The target was an ArsR-type helix-turn-helix protein from Acrocarpospora, possibly represented here by a single domain. The binder was an antibody Fv, and its site on the target spanned two helical stretches and adjoining loops. All structures and binding effects were computed, and experiments might show otherwise.

Target sequence: MPRVNAAPKQSPLEKSQEAQYISIFRALSEPLRLEILSLFDDEGRCACTHLEERLPISKSTISYHIKILYEAGLINIRKEGRFYHYDLRTDVFDYFVPDLLERVRGERSTRV

Starting Fv: VH: EVQLVESGGGLVQPGGSLRLSCAASGFSIKFAIIHWVRQAPGKGLEWVARIQPFLGGTRYADSVKGRFTISADTSKNTAYLQMNSLRAEDTAVYYCSRQEPPAPAYFAVWGQGTLVTVSS VL: DIQMTQSPSSLSASVGDRVTITCRASQDIDYYLAWYQQKPGKAPKLLIYSADTLQSGVPSRFSGSRSGTDFTLTISSLQPEDFATYYCQQGYSKSITFGQGTKVEIK

The two are predicted to dock like this:
Amino acid sequence: MPRVNAAPKQSPLEKSQEAQYISIFRALSEPLRLEILSLFDDEGRCACTHLEERLPISKSTISYHIKILYEAGLINIRKEGRFYHYDLRTDVFDYFVPDLLERVRGERSTRV
Amino acid sequence: EVQLVESGGGLVQPGGSLRLSCAASGFSIKFAIIHWVRQAPGKGLEWVARIQPFLGGTRYADSVKGRFTISADTSKNTAYLQMNSLRAEDTAVYYCSRQEPPAPAYFAVWGQGTLVTVSS
Amino acid sequence: DIQMTQSPSSLSASVGDRVTITCRASQDIDYYLAWYQQKPGKAPKLLIYSADTLQSGVPSRFSGSRSGTDFTLTISSLQPEDFATYYCQQGYSKSITFGQGTKVEIK
């Protein structure tokens, strides 16, 4: 019954589609935000504490970058008590930037 | 009014080639995702290919990979399906359809279809 | 590829009957399932998307539901215009797949 990652299904206007592309590209134009995306697990989930453990940056800096990803529609935010959890919007990634998640999560870890 | 119109179907021999067109009106295909879906006579629906013209991303069903090429000309607001090395099992009505954003993939807009017959 | 298995493959029913068609996915597809109606010689018509959301202009006698990987299309009171073939379709994976179809015929 709960709909995680479900989004409203409306027919967008051409101008709203272009604006969404721009917002997404702006959100993805930062190396730290790509690294954050690479830390999501195979089910598309990430705890805020996981990011704090893995990244050499402050909690407030993490929150700043998470807000940018959230406002671009790339992730959902869940609060469980005092703890934040994030979910990838794989439907948004697959529509606007297909294959990007595979490249960010797979190829970044193996290489150059 | 949002519309898709397929054309270019016909009779072709095995091993031959054919190019289908999907002309869009009432919206720009530039930011859309356009699919081809086919239906063999008396059979069910089979997805064939998709294109995202803005980024040029394409995907193909395994059954047509290497033989079919989907493309788009945004200045003509038209998508194309180039079909090469045609086989009898490619005989079908070919529909183009528009994926409704943002996802998951589902199709509210369909063309009327164009028949491709591959026969000796 | 994700296989979508519909049942039954055909059924006979009378006007006014409640009709249920099921579709099973070979793996979890979340809510990424659509239902289509197709009449002979016509393109498919979208009825339901996201498993349970009714498309604009579709009569309220149509409904969809999900239980795990099992999805159901229900027509609460069959009308003469509802005799058609129905398809489910998953939009979860890169390769979109349809069920094999369910033909609903007049008894």
């Amino acid at each position: 019954m709960p709909r995680v990652n479900a989004a409203p299904k409306q027919s967008p206007l051409e101008k709203s589609q272009e604006a969404q592309y721009i917002s997404i590209f702006r959100a993805l134009s930062e190396p730290l935000r790509l690294e954050i995306l690479s830390l999501f697990d195979d089910e598309g989930r990430c705890a805020c504490t996981h990011l704090e453990e893995r990244l050499p940056i402050s909690k407030s800096t993490i929150s700043y970058h998470i807000k940018i990803l959230y406002e671009a529609g790339l992730i959902n935010i869940r609060k469980e008590g005092r703890f934040y959890h994030y979910d990838l919007r794989t439907d948004v990634f697959d529509y606007f930037v297909p294959d990007l998640l595979e490249r960010v999560r797979g190829e970044r870890s193996t290489r150059v | 009014e949002v519309q898709l119109v397929e054309s270019g179907g016909g009779l072709v021999q095995p091993g031959g080639s054919l190019r289908l067109s999907c002309a869009a009106s009432g919206f720009s295909i530039k930011f859309a995702i356009i699919h081809w879906v086919r239906q063999a006579p008396g059979k069910g629906l089979e997805w064939v290919a998709r294109i995202q013209p803005f980024l040029g991303g394409t995907r193909y069903a395994d059954s047509v990979k290497g033989r079919f090429t989907i493309s788009a000309d945004t200045s003509k607001n038209t998508a194309y399906l180039q079909m090469n090395s045609l086989r009898a099992e490619d005989t079908a009505v070919y529909y183009c359809s528009r994926q409704e954003p943002p996802a998951p993939a589902y199709f509210a807009v369909w063309g009327q279809g164009t028949l491709v017959t591959v026969s000796s | 590829d994700i296989q979508m298995t519909q049942s039954p493959s055909s059924l006979s029913a009378s006007v006014g009957d409640r009709v249920t068609i099921t579709c099973r996915a070979s793996q979890d597809i979340d809510y990424y399932l659509a239902w289509y109606q197709q009449k002979p010689g016509k393109a498919p018509k979208l009825l339901i998307y996201s498993a349970d959301t009714l498309q604009s202009g579709v009569p309220s006698r149509f409904s969809g539901s999900r239980s795990g990987t099992d999805f159901t299309l229900t027509i609460s009171s069959l009308q003469p215009e509802d005799f058609a073939t129905y398809y489910c379709q998953q939009g979860y994976s890169k390769s979109i797949t349809f069920g094999q179809g369910t033909k609903v015929e007049i008894k």

Numbering is sequential along each chain, and residues without a heavy-chain or light-chain label belong to the target. Initially, heavy-chain Phe31, Gln52 and Phe54 met Tyr21, while heavy-chain Ile33, Gln99 and Pro101 lay against Tyr95. Each mutant was built on and compared with the best design so far, termed the baseline.

## Mutant 1

Introducing heavy-chain Ile33Val and light-chain Tyr32Phe improved predicted binding. In CDR-H1, the shorter valine still rested on Tyr95, while in CDR-L1 the ring, now without its hydroxyl, only grazed Asp91. Heavy-chain Arg50 gained a salt bridge to Asp94 and heavy-chain Pro104 met Asp91, so the benefit may have been indirect. This became the baseline.

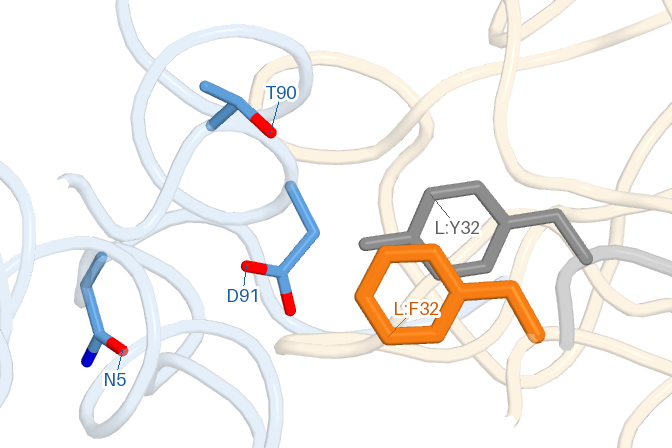
Light-chain Tyr32Phe near Asn5, Thr90 and Asp91, with the old side chain gray, the new one orange and target residues blue. In every panel, a dashed line is a polar contact in that particular model; the description keeps to bonds found in a majority of the models.

## Mutant 2

With heavy-chain Pro104Gly and light-chain Ser93Pro in place, the Fv was predicted to bind better. The CDR-L3 proline packed against Thr90, Asp91 and Asp94, where serine had made no lasting contact. The CDR-H3 glycine largely released Asp91, but its flexibility may have helped heavy-chain Pro102 settle onto Asp91 and Tyr95. Light-chain Lys94 traded a salt bridge with Asp99 for a backbone hydrogen bond to Asp94. Both mutations entered the baseline.

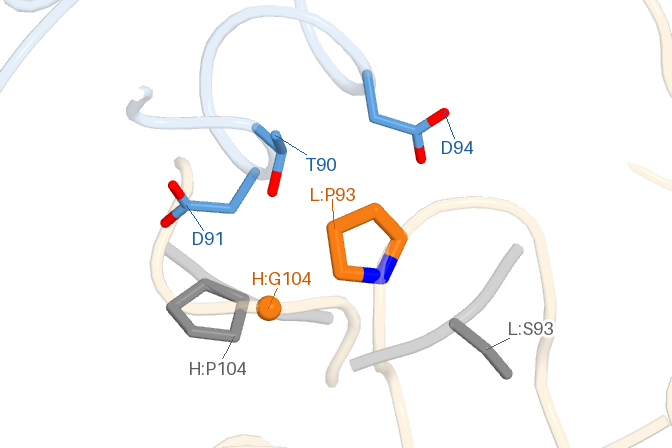
Light-chain Ser93Pro and heavy-chain Pro104Gly with Thr90, Asp91 and Asp94.

## Mutant 3

The light-chain reversions Phe32Tyr and Pro93Ser were likely detrimental to binding. The restored hydroxyl hydrogen-bonded to Asp91, but serine gave up the proline's packing, and light-chain Lys94 lost its backbone bond to Asp94. These losses apparently outweighed the gain, and the baseline stood.

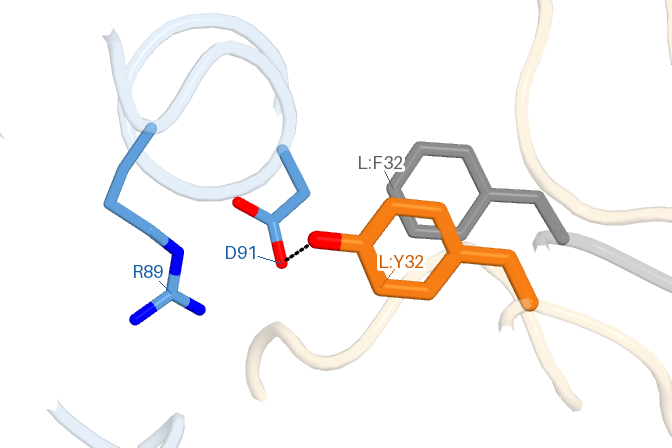
Light-chain Phe32Tyr near Arg89 and Asp91.

## Mutant 4

Where heavy-chain Glu100Gly and Pro101Met were made, predicted affinity was roughly preserved. The first position remained marginal to Tyr95, while the long methionine packed against Leu13, Gln17, Gln20 and Phe96, far exceeding the proline's light contact. Why this brought no gain was unclear, although heavy-chain Leu55 lost Phe25. Neither mutation was kept.

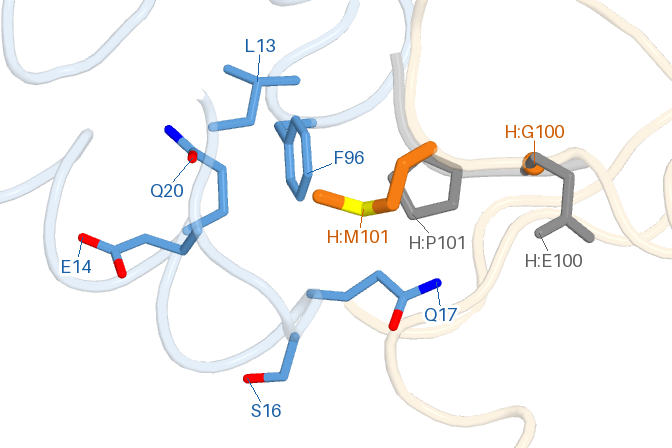
Heavy-chain Pro101Met and Glu100Gly near Leu13, Gln17, Gln20 and Phe96, with the old binder laid onto the new pose.

## Mutant 5

In silico, heavy-chain Phe54Asp and Arg59Leu sharply lowered affinity. No reliable complex was obtained. In baseline CDR-H2, the phenylalanine had lain against Tyr21 and Phe25, and the arginine had paired with Asp94. A carboxylate suits an aromatic patch poorly and leucine cannot form a salt bridge, so either could have been responsible. Both were discarded.

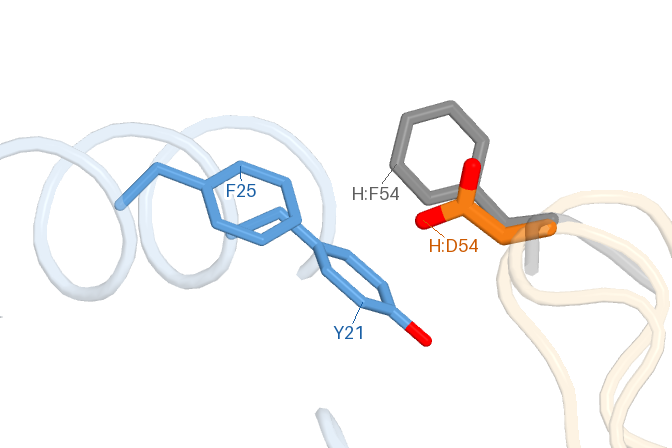
Heavy-chain Phe54Asp near Tyr21 and Phe25, laid onto the baseline pose.

## Mutant 6

Introducing heavy-chain Phe31Val and Gly104Leu brought a steep decline in predicted binding. The model could not place this mutant with confidence. Valine may have been too short to replace the CDR-H1 ring against Glu18 and Tyr21, and leucine may have constrained CDR-H3 near Asp91. The baseline was unchanged.

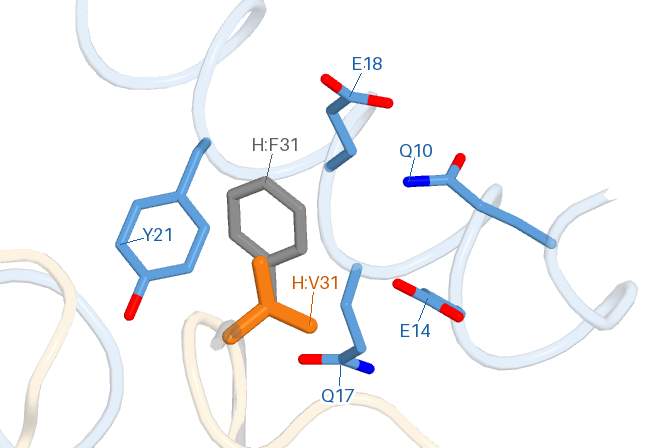
Heavy-chain Phe31Val near Gln17, Glu18 and Tyr21, laid onto the baseline pose.

## Mutant 7

With heavy-chain Glu100Val and light-chain Pro93Met, the Fv was expected to bind worse. Valine, like glutamate, only brushed Tyr95. Methionine retained Thr90 but not Asp91 or Asp94, and light-chain Lys94 swapped its backbone bond to Asp94 for a salt bridge with Asp99. A flexible side chain seemed a poor substitute for the compact ring. Neither mutation was adopted.

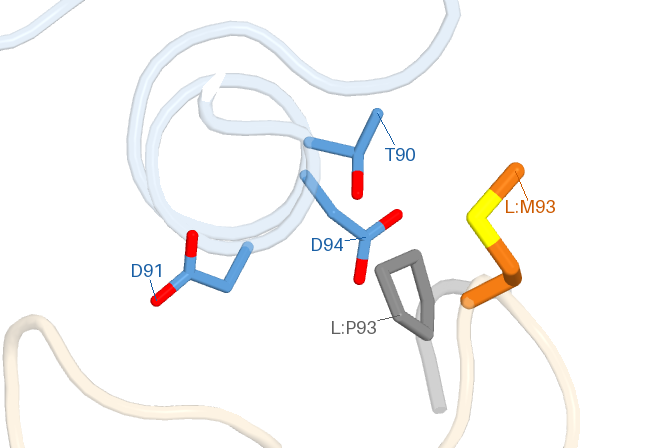
Light-chain Pro93Met beside Thr90, Asp91 and Asp94.

## Mutant 8

Heavy-chain Phe54Ile and Leu55Asp were predicted to be strongly detrimental. The binding mode became uncertain. The original pair had covered Tyr21, Phe25 and Val97, and removing a ring while adding a charge probably spoiled that hydrophobic fit. The baseline was retained.

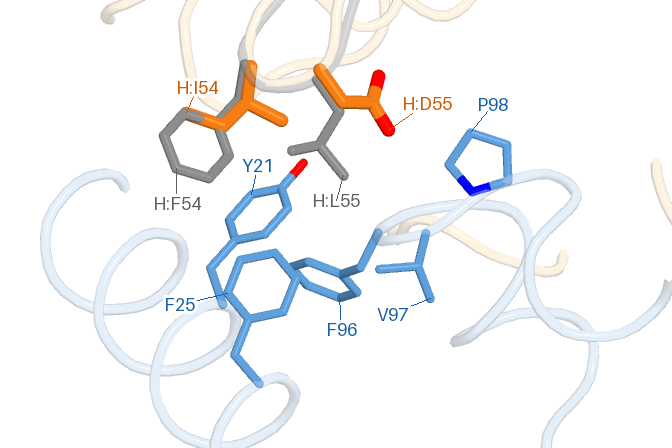
Heavy-chain Leu55Asp and Phe54Ile near Tyr21, Phe25 and Val97, laid onto the baseline pose.

## Mutant 9

Where heavy-chain Gly104Leu and light-chain Pro93Tyr were made, computed affinity fell steeply. Leucine packed on Asp91, which glycine had only skimmed, and tyrosine kept Thr90 and Asp94 while exchanging Asp91 for Leu101. However, the pose shifted and heavy-chain Pro102 lost Asp91, Val92 and Tyr95, suggesting that the added bulk displaced CDR-H3. The mutant was set aside.

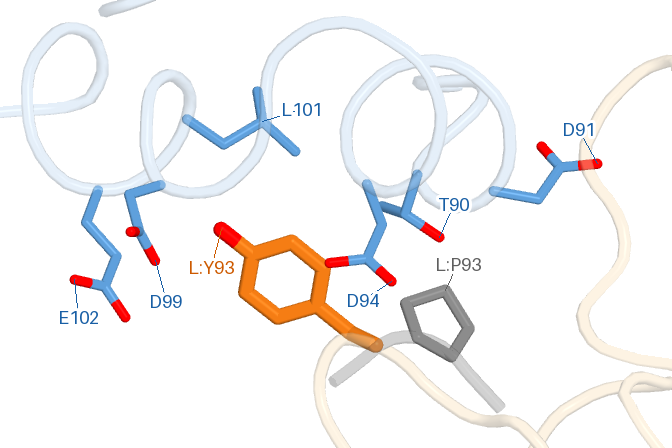
Light-chain Pro93Tyr near Thr90, Asp91, Asp94 and Leu101.

## Mutant 10

In silico, heavy-chain Phe31Asn and Arg59Lys greatly weakened binding. No dependable pose emerged. Polar asparagine offered little nonpolar surface for Tyr21, while lysine kept the charge but perhaps not the geometry of arginine's bridge to Asp94. Neither was carried forward.

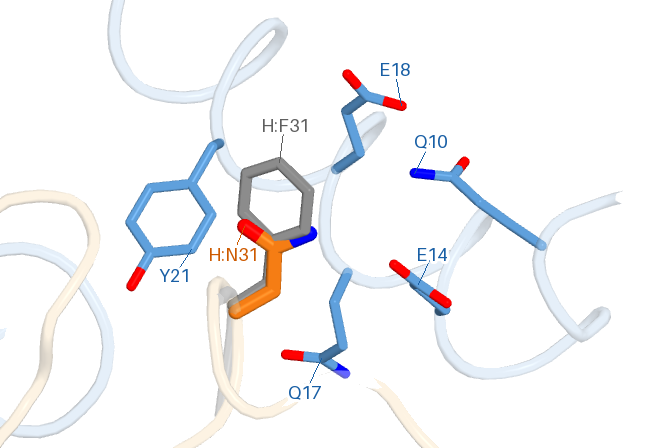
Heavy-chain Phe31Asn near Gln17, Glu18 and Tyr21, laid onto the baseline pose.

## Mutant 11

Introducing heavy-chain Leu55Lys and Glu100Gln caused a large drop in predicted binding. The complex could not be modelled confidently. Because the glutamate had hardly engaged Tyr95, the likelier cause was the charge replacing leucine against Phe25 and Val97. The baseline stood.

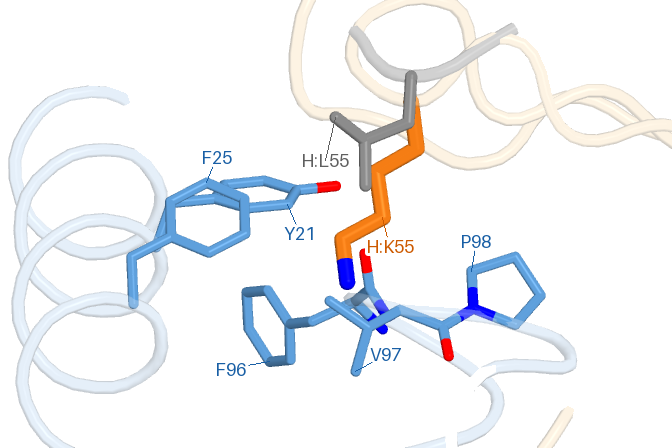
Heavy-chain Leu55Lys near Phe25 and Val97, laid onto the baseline pose.

## Mutant 12

With heavy-chain Phe31Ile and light-chain Pro93Asn, predicted binding was weaker. Isoleucine kept Glu18 and Tyr21, adding contact with Glu14 and a backbone hydrogen bond to Gln17. Asparagine replaced the proline's broad packing with a hydrogen bond to Thr90, and light-chain Lys94 lost its backbone bond to Asp94, making CDR-L3 the more plausible liability. Both mutations were dropped.

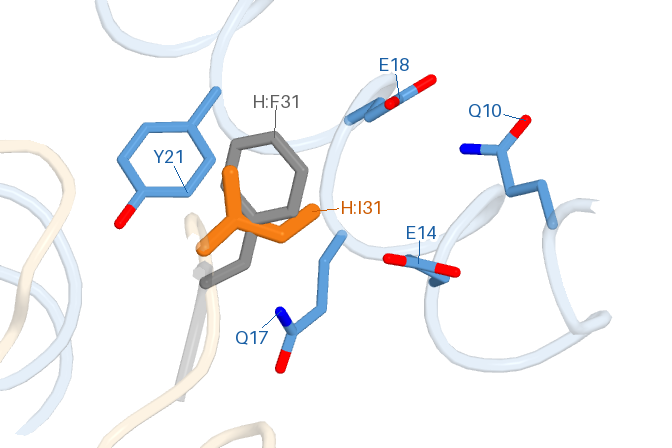
Heavy-chain Phe31Ile near Glu14, Gln17, Glu18 and Tyr21.

## Mutant 13

Heavy-chain Phe31Met and Gly104Arg were likely very detrimental to binding. Methionine preserved the ring's contacts and added Gln17. Arginine found no stable partner despite the nearby acids, and light-chain Pro93 came away from Asp91 and Asp94, perhaps through crowding. The baseline remained.

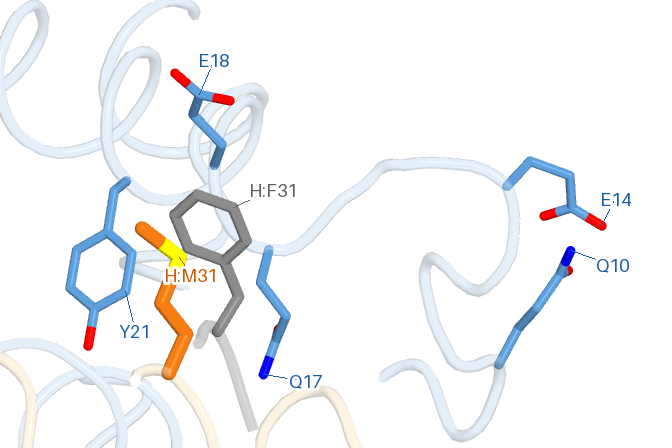
Heavy-chain Phe31Met near Gln17, Glu18 and Tyr21.

## Mutant 14

Where heavy-chain Phe31Val and Val33Lys were made, predicted affinity plunged. No convincing placement was found. Besides shrinking the side chain facing Glu18 and Tyr21, the pair put a long, charged residue where valine had met Tyr95, probably a poor fit. Neither was retained.

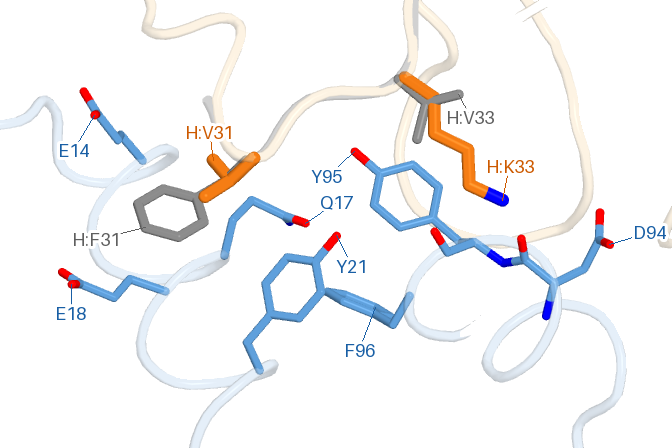
Heavy-chain Phe31Val and Val33Lys near Glu18, Tyr21 and Tyr95, laid onto the baseline pose.

## Mutant 15

In silico, heavy-chain Phe54Tyr and Gly104Pro lowered affinity. Tyrosine kept the packing on Tyr21 and Phe25, and proline, like glycine, scarcely reached Asp91. Heavy-chain Pro102 nevertheless lost Asp91, Val92 and Tyr95, consistent with a stiffer loop seating less well. The baseline was kept.

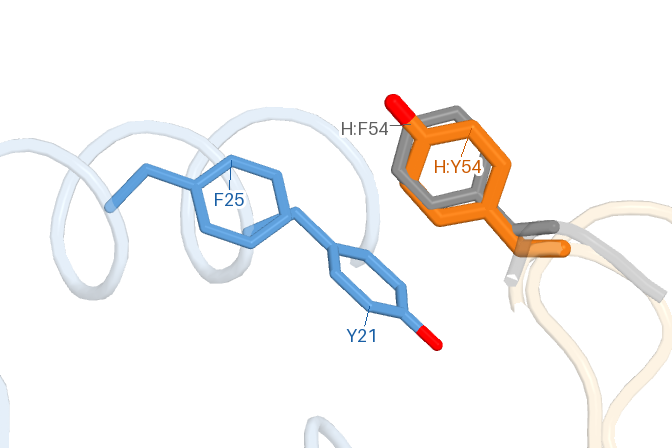
Heavy-chain Phe54Tyr beside Tyr21 and Phe25.

## Mutant 16

Introducing heavy-chain Val33Glu and Leu55Trp severely reduced predicted binding. The pose was left unresolved. Glutamate would bring charge against Tyr95, near the acidic Asp94, and tryptophan may have been too large for leucine's place on Phe25 and Val97. Both were discarded.

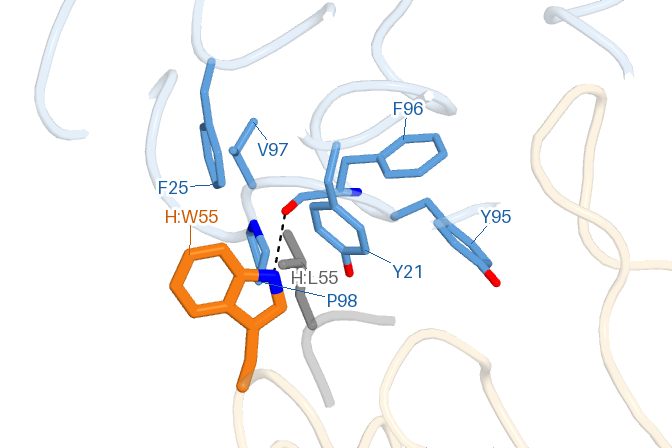
Heavy-chain Leu55Trp near Phe25, Val97 and Pro98, laid onto the baseline pose.

## Mutant 17

With heavy-chain Phe31Leu, Gly57Ala and Ala103Pro, the Fv was predicted to bind better. Leucine maintained packing on Glu18 and Tyr21 without a ring. The new CDR-H2 alanine reached Pro98, where glycine had made no regular contact, and heavy-chain Gln52 joined it. The CDR-H3 proline only skirted Gln10, Arg89 and Asp91. The Pro98 packing may have outweighed the loss of heavy-chain Leu55's contact with Phe25 and light-chain Lys94's backbone bond to Asp94, although no mutation was tested alone. All three entered the baseline.

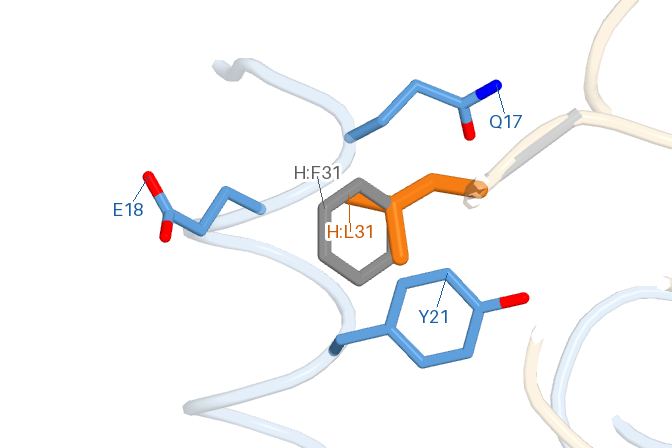
Heavy-chain Phe31Leu near Gln17, Glu18 and Tyr21, with the old binder laid onto the new pose.

## Resulting design

Mutant 17 was the best overall, with a confidently modelled interface and far better predicted binding than the starting Fv. It carried heavy-chain Phe31Leu, Ile33Val, Gly57Ala, Ala103Pro and Pro104Gly, and light-chain Tyr32Phe and Ser93Pro.

Final Fv: VH: EVQLVESGGGLVQPGGSLRLSCAASGFSIKLAVIHWVRQAPGKGLEWVARIQPFLGATRYADSVKGRFTISADTSKNTAYLQMNSLRAEDTAVYYCSRQEPPPGAYFAVWGQGTLVTVSS VL: DIQMTQSPSSLSASVGDRVTITCRASQDIDYFLAWYQQKPGKAPKLLIYSADTLQSGVPSRFSGSRSGTDFTLTISSLQPEDFATYYCQQGYPKSITFGQGTKVEIK

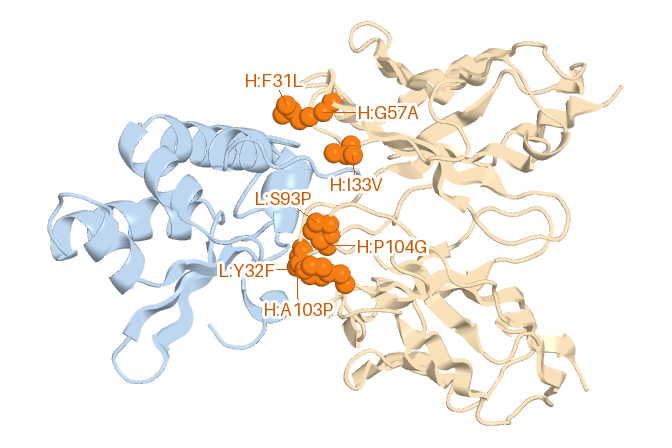
The final complex, with the target pale blue, the binder pale orange and side chains that differ from the start as orange spheres.

Because mutations were always combined, individual preferences remain inferences. On the hydrophobic part of the site, the predictions favored heavy-chain Leu31 and aromatic Phe54 against Tyr21, small nonpolar heavy-chain Val33 against Tyr95, and heavy-chain Leu55 and Ala57 on Val97 and Pro98. Heavy-chain Gln52, never varied, supplied hydrogen bonds to Tyr21 and the Phe96 backbone.

On the acidic part, they favored heavy-chain Arg50 and Arg59 paired with Asp94, light-chain Lys94 with Glu102, and compact rings, with light-chain Pro93 over Thr90, Asp91 and Asp94, and heavy-chain Pro102 over Asp91, Val92, Tyr95 and Phe96. Heavy-chain position 104 did best as glycine, its backbone bonding to Asp91. The predictions disfavored charge at heavy-chain positions 33, 54 and 55, short or polar side chains at heavy-chain 31, bulk or rigidity at heavy-chain 104, and replacement of light-chain Pro93 or heavy-chain Arg59.